Mutating a minibinder against a PadR family regulator

The target was a DNA-binding transcriptional regulator of the PadR family from Actinomycetes.

Target sequence: MLSEEPLHPYAMRQRIRARAYDRMPGVRFTSLYDAVRRLDDAGLVVANEPARAGNRPERTPFTITARGRAELAVWLEDALAADADADGLPAALSFMYPLGRDRVLELLTLRSSRLAATIDADESALAAAEADVENPIFLSEHHFQLARRRAERDWLTSFTAALSSGDLQWPT

Starting minibinder: RSARSEARLAAAVALLIQVLQEFGVEDYDEVFDEADAAFLADYGDDDDDDDDDDDDALFDFLLRFILRLRLRLRRRRRR

Structure prediction before any mutation:
Amino acid sequence: MLSEEPLHPYAMRQRIRARAYDRMPGVRFTSLYDAVRRLDDAGLVVANEPARAGNRPERTPFTITARGRAELAVWLEDALAADADADGLPAALSFMYPLGRDRVLELLTLRSSRLAATIDADESALAAAEADVENPIFLSEHHFQLARRRAERDWLTSFTAALSSGDLQWPT
Amino acid sequence: RSARSEARLAAAVALLIQVLQEFGVEDYDEVFDEADAAFLADYGDDDDDDDDDDDDALFDFLLRFILRLRLRLRRRRRR
């Protein structure tokens, strides 16, 4: 709350949602605009002309620059080949197609090799820890991480095999 | 702040723009309003962690938002 008007109901509900008015809502909207403005300043996106009263029937608020496309490609390649604990794989899988099937297979094969090494290390560490631990519940976080990594390994194996064999078609 | 955080944020914004262009979304203001409302609900409510990098929080949010948005748009178009 705390705009010109008493925003008492607004302030009471601000932990849940902002509702009123000028300052607080503008700040939240401005945060998203601030991020885009920083990227525009960096030459990664271009903001379009305002299309409010401009009455243009078709508009795109922002366009990716050639430089932005290059940075996106770098990020996609890193995310596809990254360690299994990295957080970008789902987005990379959704947007990987311009890299081409063979490049994606190459990157995911690198990821699989790193993941296999990580799983081997996890299994050895867990075996040693189980020999010492008083109660297996104290290893639950470790078991969870290993289960996650094994699931990803299994998915990667099936996915890359299907791409290699052609059972899963690459889009054209 | 760092070159890595900026590049990650730029990738997320580029992905959002790519999705809007891919599906011919005309009401981009509606998508921005939805994203802003969802970000505020997650960030300003119970995950008020100011010690984290703001760029990292926005990046994480945008990735989740984009994946959900794309799935929703594919289901509506389905052809």

All structures and binding outcomes here were computed by a prediction model, and none was measured in an experiment.

In round 1, A11L/D45F decreased predicted affinity relative to the starting design, which remained the running best. Binder A11, in helix 1, already rested against target L72 and W75, and the larger leucine found no additional partners. In the binder's loop, D45 had no lasting contact, whereas phenylalanine reached target V27 and F29. That added hydrophobic contact did not make the pair beneficial, and the contacts don't reveal which mutation was costly.

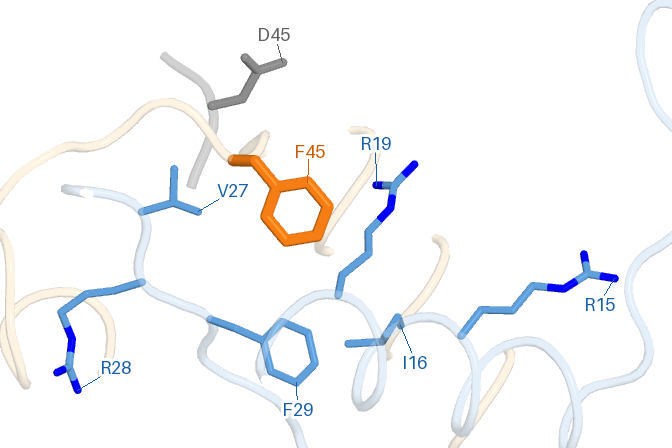
D45F beside target V27, R28 and F29, with the old side chain gray, the new one orange and target residues blue. These views use one predicted model apiece and draw its polar contacts as dashes; the description keeps to bonds found in a majority of the models.

Round 2 tried D29A/L40E/L58F, and predicted affinity increased. In binder helix 3, L58 had only grazed target L32 and A35, while phenylalanine settled against target T30, S31 and L32. The broader ring plausibly covered that surface better, though it was not tested alone. In binder helix 2, A29 came lightly against target M12, R15 and Y33, and E40 gave up leucine's faint contact with target R28. All three mutations entered the running best.

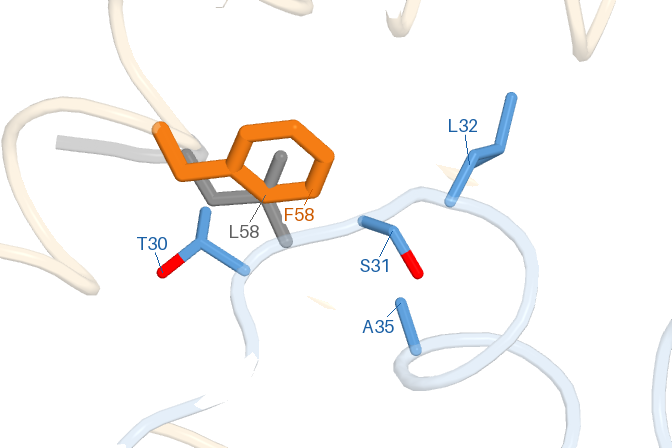
L58F with target T30, S31, L32 and A35, the old binder laid onto the new pose.

With G24W/V25R/F59Y in round 3, predicted affinity fell. The binder's loop gained little from its larger side chains: W24 stayed out of contact and R25 only brushed target R59. Binder Y59 kept phenylalanine's packing on target W75 and added a hydrogen bond to it. The pose shifted, however, and binder A11 lost target L72 as other contacts formed. Replacing a flexible loop glycine may have contributed.

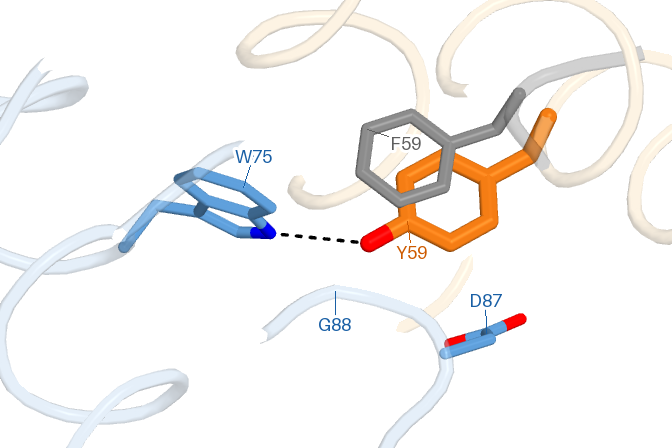
F59Y near target W75, D87 and G88.

Round 4, A14P/V19E, brought a large decrease in predicted affinity. In binder helix 1, A14 had sat against target I64 and L72, and V19 against target F95. The variant could not be placed reliably, so its contacts are unknown. Either mutation could be responsible, since proline interrupts a helix's backbone hydrogen bonding and glutamate brings charge to a hydrophobic contact.

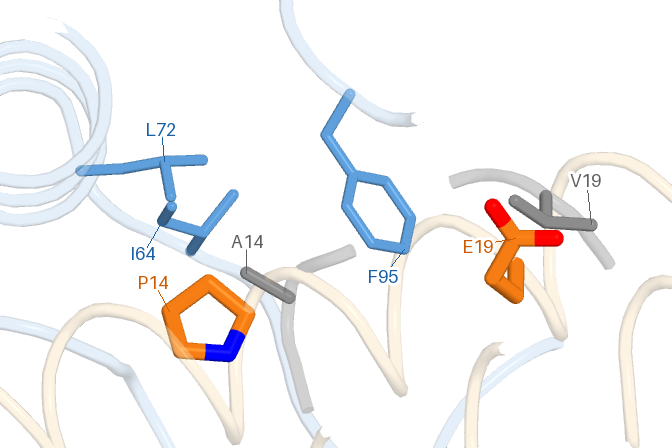
A14P and V19E with target I64, L72 and F95.

D47Q/D49E, in round 5, left predicted affinity essentially unchanged and was not kept. Binder position 47 had no stable contact with either side chain, and E49 lost aspartate's slight touch on target V27 and R28. These loop side chains seemed to contribute little.

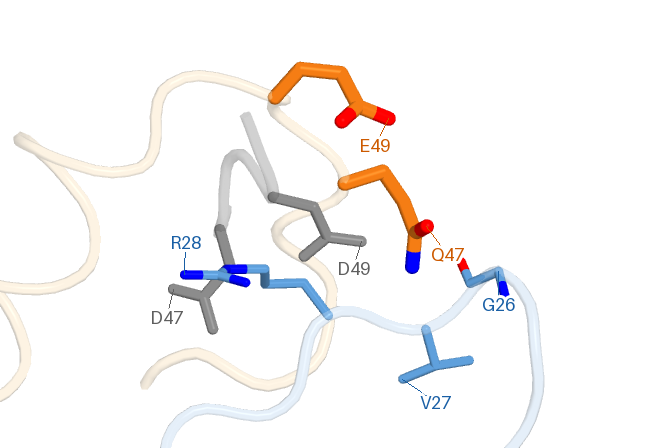
D47Q and D49E near target G26, V27 and R28.

Round 6 combined F39Y/F59Y/R79Q, with no appreciable change in predicted affinity. Binder Y59 again hydrogen bonded to target W75, but Y39 lost phenylalanine's packing on target T30, and the binder's terminal position 79 remained out of contact. Binder L15 gained target W75 while binder A14 lost target L72. Gains and losses may have cancelled, and the running best stood.

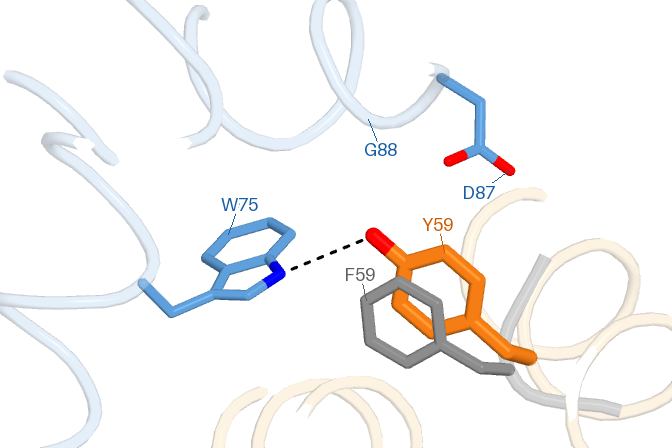
F59Y alongside target W75, D87 and G88.

Predicted affinity decreased in round 7 with L16F/Q18R/D47E. In binder helix 1, F16 packed on target L32 just as leucine had, and R18 skimmed target L72 just as glutamine had. Binder E47 stayed clear of the target. Binder Y28 and A29 even picked up packing on target M12, so the contacts don't explain the decline.

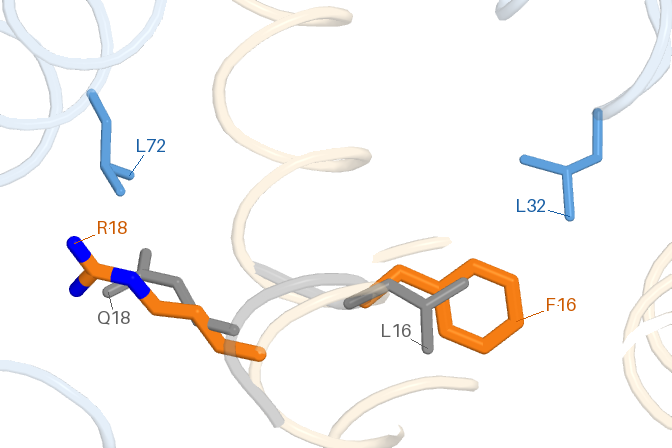
L16F and Q18R with target L32 and L72.

Round 8 introduced A7K/L15Y/D33I, and predicted affinity dropped sharply. Binder A7 had been marginal, grazing target E71, but L15 had packed against target L72 and F95, and D33 had formed a salt bridge with target R15 and a hydrogen bond with target Y33. No trustworthy pose emerged. Isoleucine can make neither polar interaction, and tyrosine may have been too large or polar for the leucine's site, so there were two strong suspects.

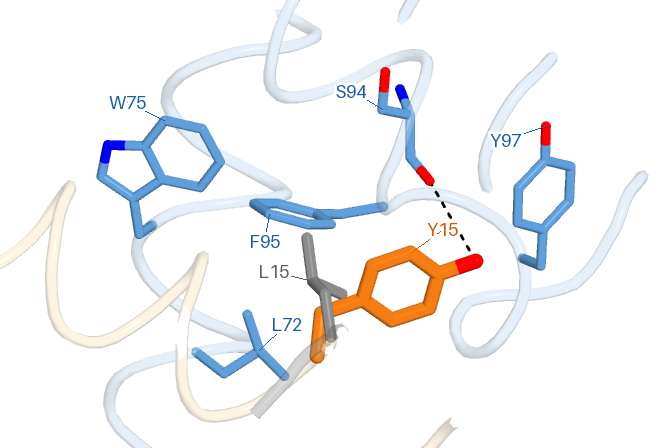
L15Y among target L72, W75, S94, F95 and Y97.

For Y28F/L67M in round 9, the result was lower predicted affinity. Binder F28 still lay against target T60 and P61 without the tyrosine hydroxyl. In binder helix 3, methionine at 67 left leucine's partners, target P90 and A91, for target S94 and F95. Giving up the original patch may have mattered, although the missing hydroxyl cannot be ruled out.

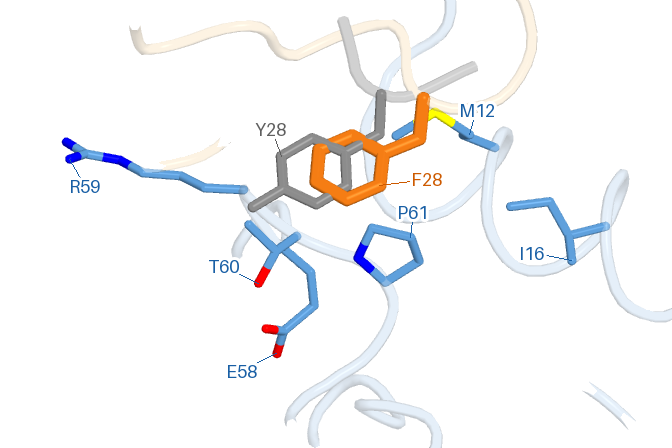
Y28F near target M12, R59, T60 and P61.

Round 10 tested L16F/D49E/D54E, which decreased predicted affinity. Binder D54 had hardly reached target R28, and the longer glutamate packed against it and formed a salt bridge. Binder E49 remained peripheral, while F16 again contacted only target L32. Since D49E had been part of a neutral pair and L16F had now appeared in two declines, the ring at 16 was a reasonable suspect, perhaps being too bulky there.

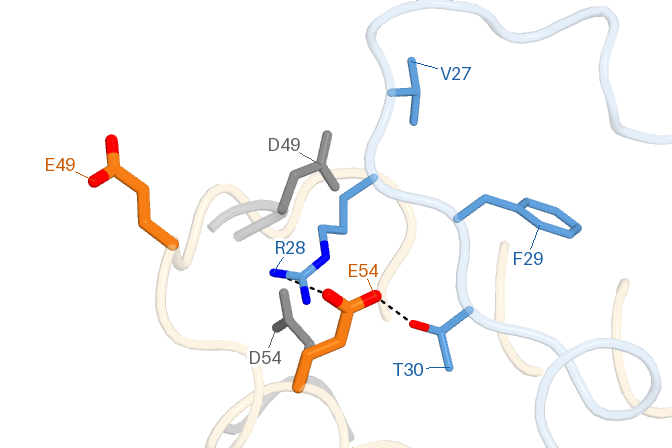
D54E and D49E beside target V27, R28, F29 and T30.

In round 11, A29D/A35V/F39Y lowered predicted affinity. Restoring aspartate at binder position 29 replaced light contacts with a salt bridge to target R15 and hydrogen bonds to target Y33. Binder V35 packed more fully on target L32 than alanine had, while Y39 loosened the contact with target T30. The contacts mostly looked richer and leave the outcome unexplained. One possibility is that the new polar bonds did not repay the cost of taking a carboxylate out of water.

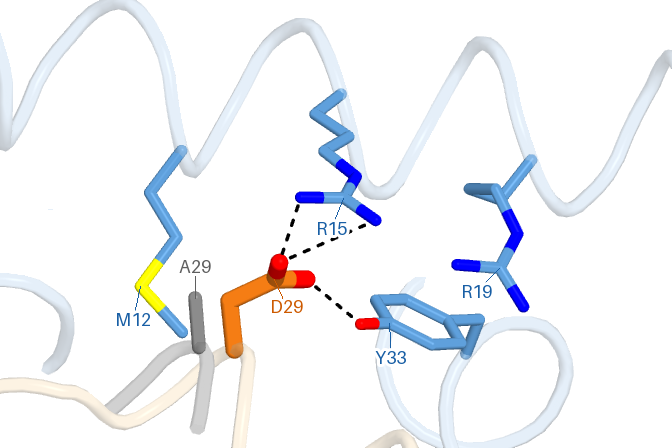
A29D with target M12, R15, R19 and Y33.

R1K/D36N followed in round 12, and predicted affinity went down. Neither residue at the binder's first position held a contact. Binder D36, in helix 2, had packed on target S31 and L32 and hydrogen bonded to the backbone of the latter. Asparagine lost that bond and only skimmed the site, and the pose moved. D36N was the likelier cause, as a carboxylate is a stronger hydrogen bond acceptor than an amide.

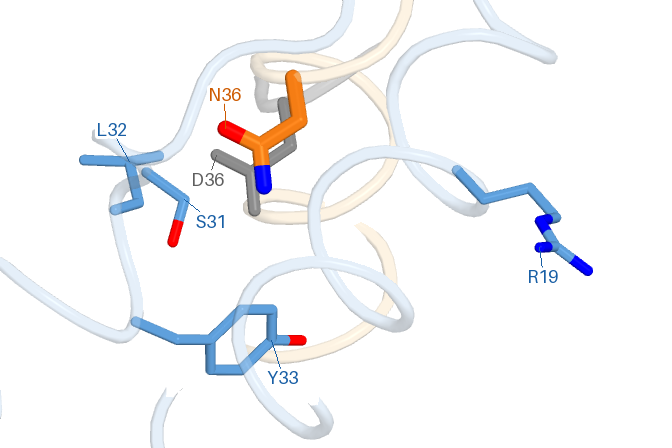
D36N near target R19, S31, L32 and Y33.

Round 13, L16Y/V25F/L67S, decreased predicted affinity by a wide margin. Binder L16 had contacted target L32, L67 had covered target P90 and A91, and loop residue V25 had no regular partner. The variant's placement was too uncertain to read contacts from. Another ring at 16 and a small polar serine at 67 could each have disrupted hydrophobic packing.

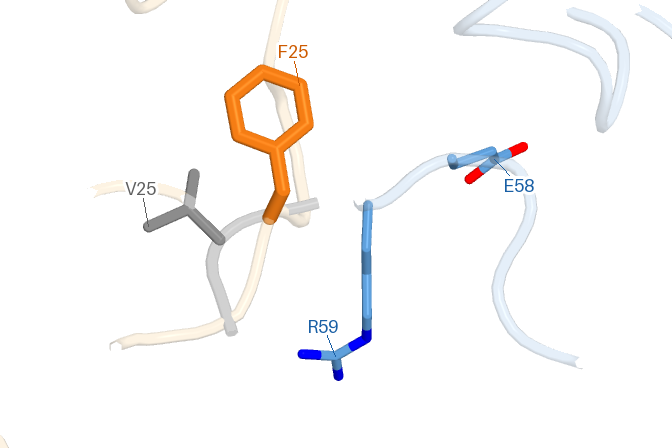
V25F near target E58 and R59, the variant laid onto the earlier design's pose.

A14M/A37E in round 14 produced a large increase in predicted affinity. Binder M14 kept alanine's contacts with target I64 and L72 and extended to target G68. A glycine leaves room on a helix surface, which a flexible hydrophobic side chain could fill. Binder position 37 made no steady contact before or after, making methionine the more likely contributor. Elsewhere, binder R4 gained a salt bridge to target D85, while binder A10 and A11 lost target L44 and L72, respectively. Both mutations were carried forward.

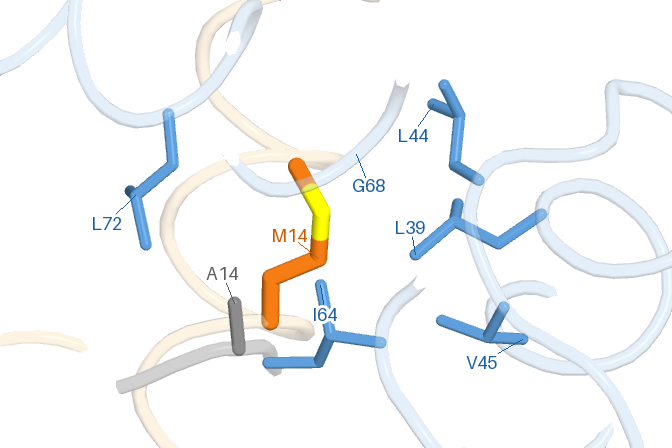
A14M among target L39, L44, V45, I64, G68 and L72.

Predicted affinity held about level in round 15 with Q18D/A29H/E40N. Binder D18 traded packing on target I64 for a salt bridge with target R69. Binder H29 packed on target Y33 in place of a backbone hydrogen bond, and N40 newly reached target F29. The pose shifted, breaking the bridge from binder R4 to target D85 and some packing elsewhere, which may have offset the gains. None of these mutations was retained.

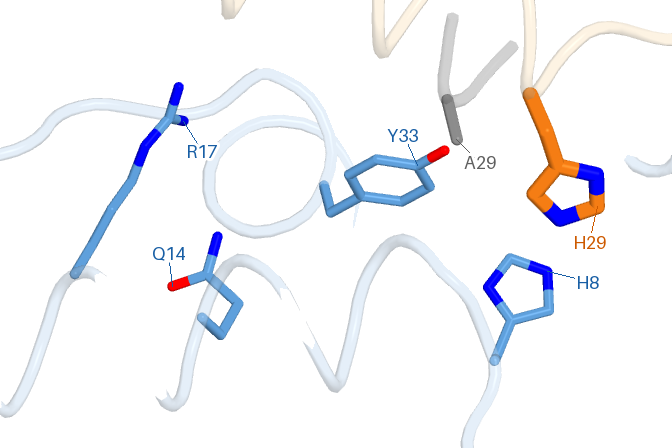
A29H near target H8, Q14, R17 and Y33.

Round 16 made M14L/F58M/D60R, and predicted affinity stayed much the same. Binder L14 covered methionine's partners plus target L39, suggesting that either hydrophobic side chain could serve. Binder M58 kept target T30 and S31 but lost target L32. D60R removed a negative charge from beside target D87 without forming a salt bridge. With no net gain, the running best was unchanged.

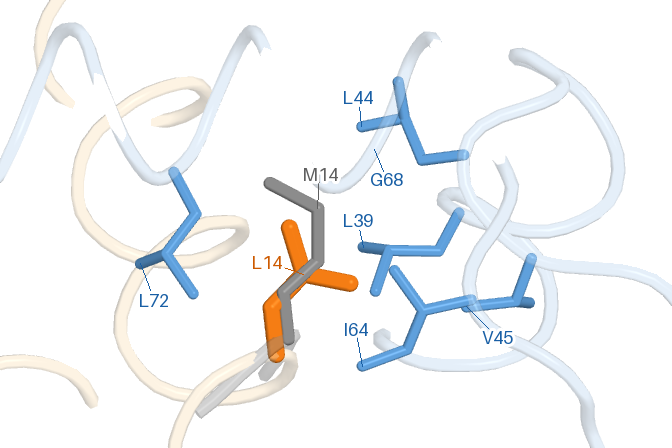
M14L among target L39, L44, V45, I64, G68 and L72.

In round 17, F32Q/E40R decreased predicted affinity. Binder F32 had packed against target L32, Y33 and V36, and glutamine exchanged the last of these for target F29. Position 40 of the binder had no lasting contact with either charge. The pose moved, and the losses included the hydrogen bond from binder D33 to target Y33 and the packing of binder F58 on target T30. A polar amide was probably a poor substitute for a ring in this hydrophobic patch.

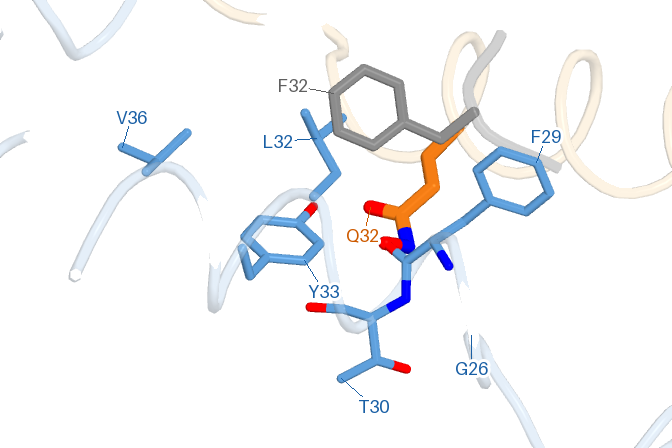
F32Q with target F29, T30, L32, Y33 and V36.

Round 18 tried Q18I/D48P/D54E, and predicted affinity rose. Binder I18 kept target I64 and added target F95, a hydrophobic pair well suited to isoleucine. Where binder D54 had just touched target T30, glutamate formed a salt bridge with target R28 and both packed on target F29 and T30 and hydrogen bonded to their backbone. Binder P48 only brushed target R28. D54E had also been in round 10's decline, with different companions and without those backbone bonds, so its own contribution remained uncertain. All three mutations were kept.

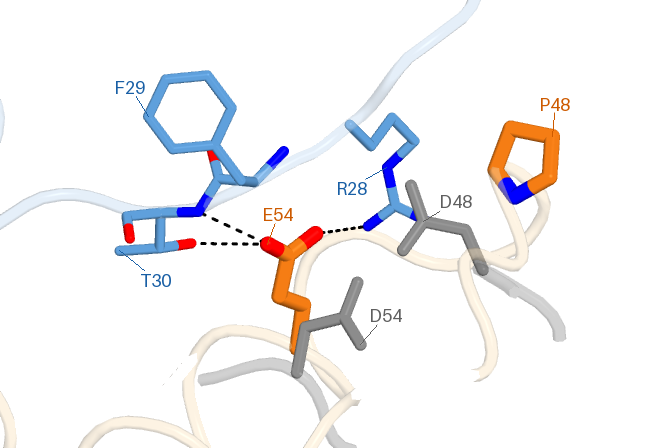
D54E and D48P beside target R28, F29 and T30.

That design was the best overall, carrying A14M/Q18I/D29A/A37E/L40E/D48P/D54E/L58F, with a confidently modelled interface and much higher predicted affinity than the start.

Final minibinder: RSARSEARLAAAVMLLIIVLQEFGVEDYAEVFDEADEAFEADYGDDDPDDDDDEDDAFFDFLLRFILRLRLRLRRRRRR

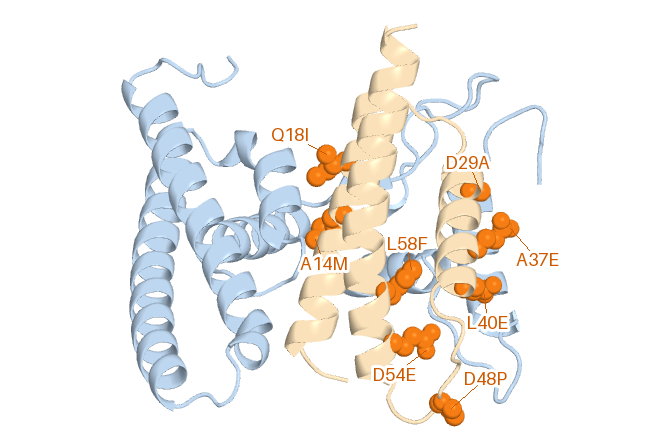
The final complex, with the target pale blue, the binder pale orange and side chains that differ from the start as orange spheres.

For this target, the predictions favor a hydrophobic face on binder helix 1: methionine or leucine at 14 against target I64, G68 and L72, with L15, I18 and V19 around target F95. They also favor covering target L32 with binder L16, F32 and F58, and keeping leucine at binder position 67 over target P90 and A91.

The favored polar contacts come from acidic side chains. Binder D33 meets target R15, R19 and Y33, binder D36 bonds to the backbone of target L32, and binder E54 reaches target R28 and the backbone just after it.

The predictions argue against proline within helix 1, aromatic rings at binder position 16, polar replacements at 19, 32 or 67, and removing the charge at 33 or 36. Each was tested alongside other mutations, so these preferences are inferences. An extra salt bridge or hydrogen bond often brought no predicted gain, whereas every round that increased predicted affinity included a hydrophobic side chain extending its packing on the target.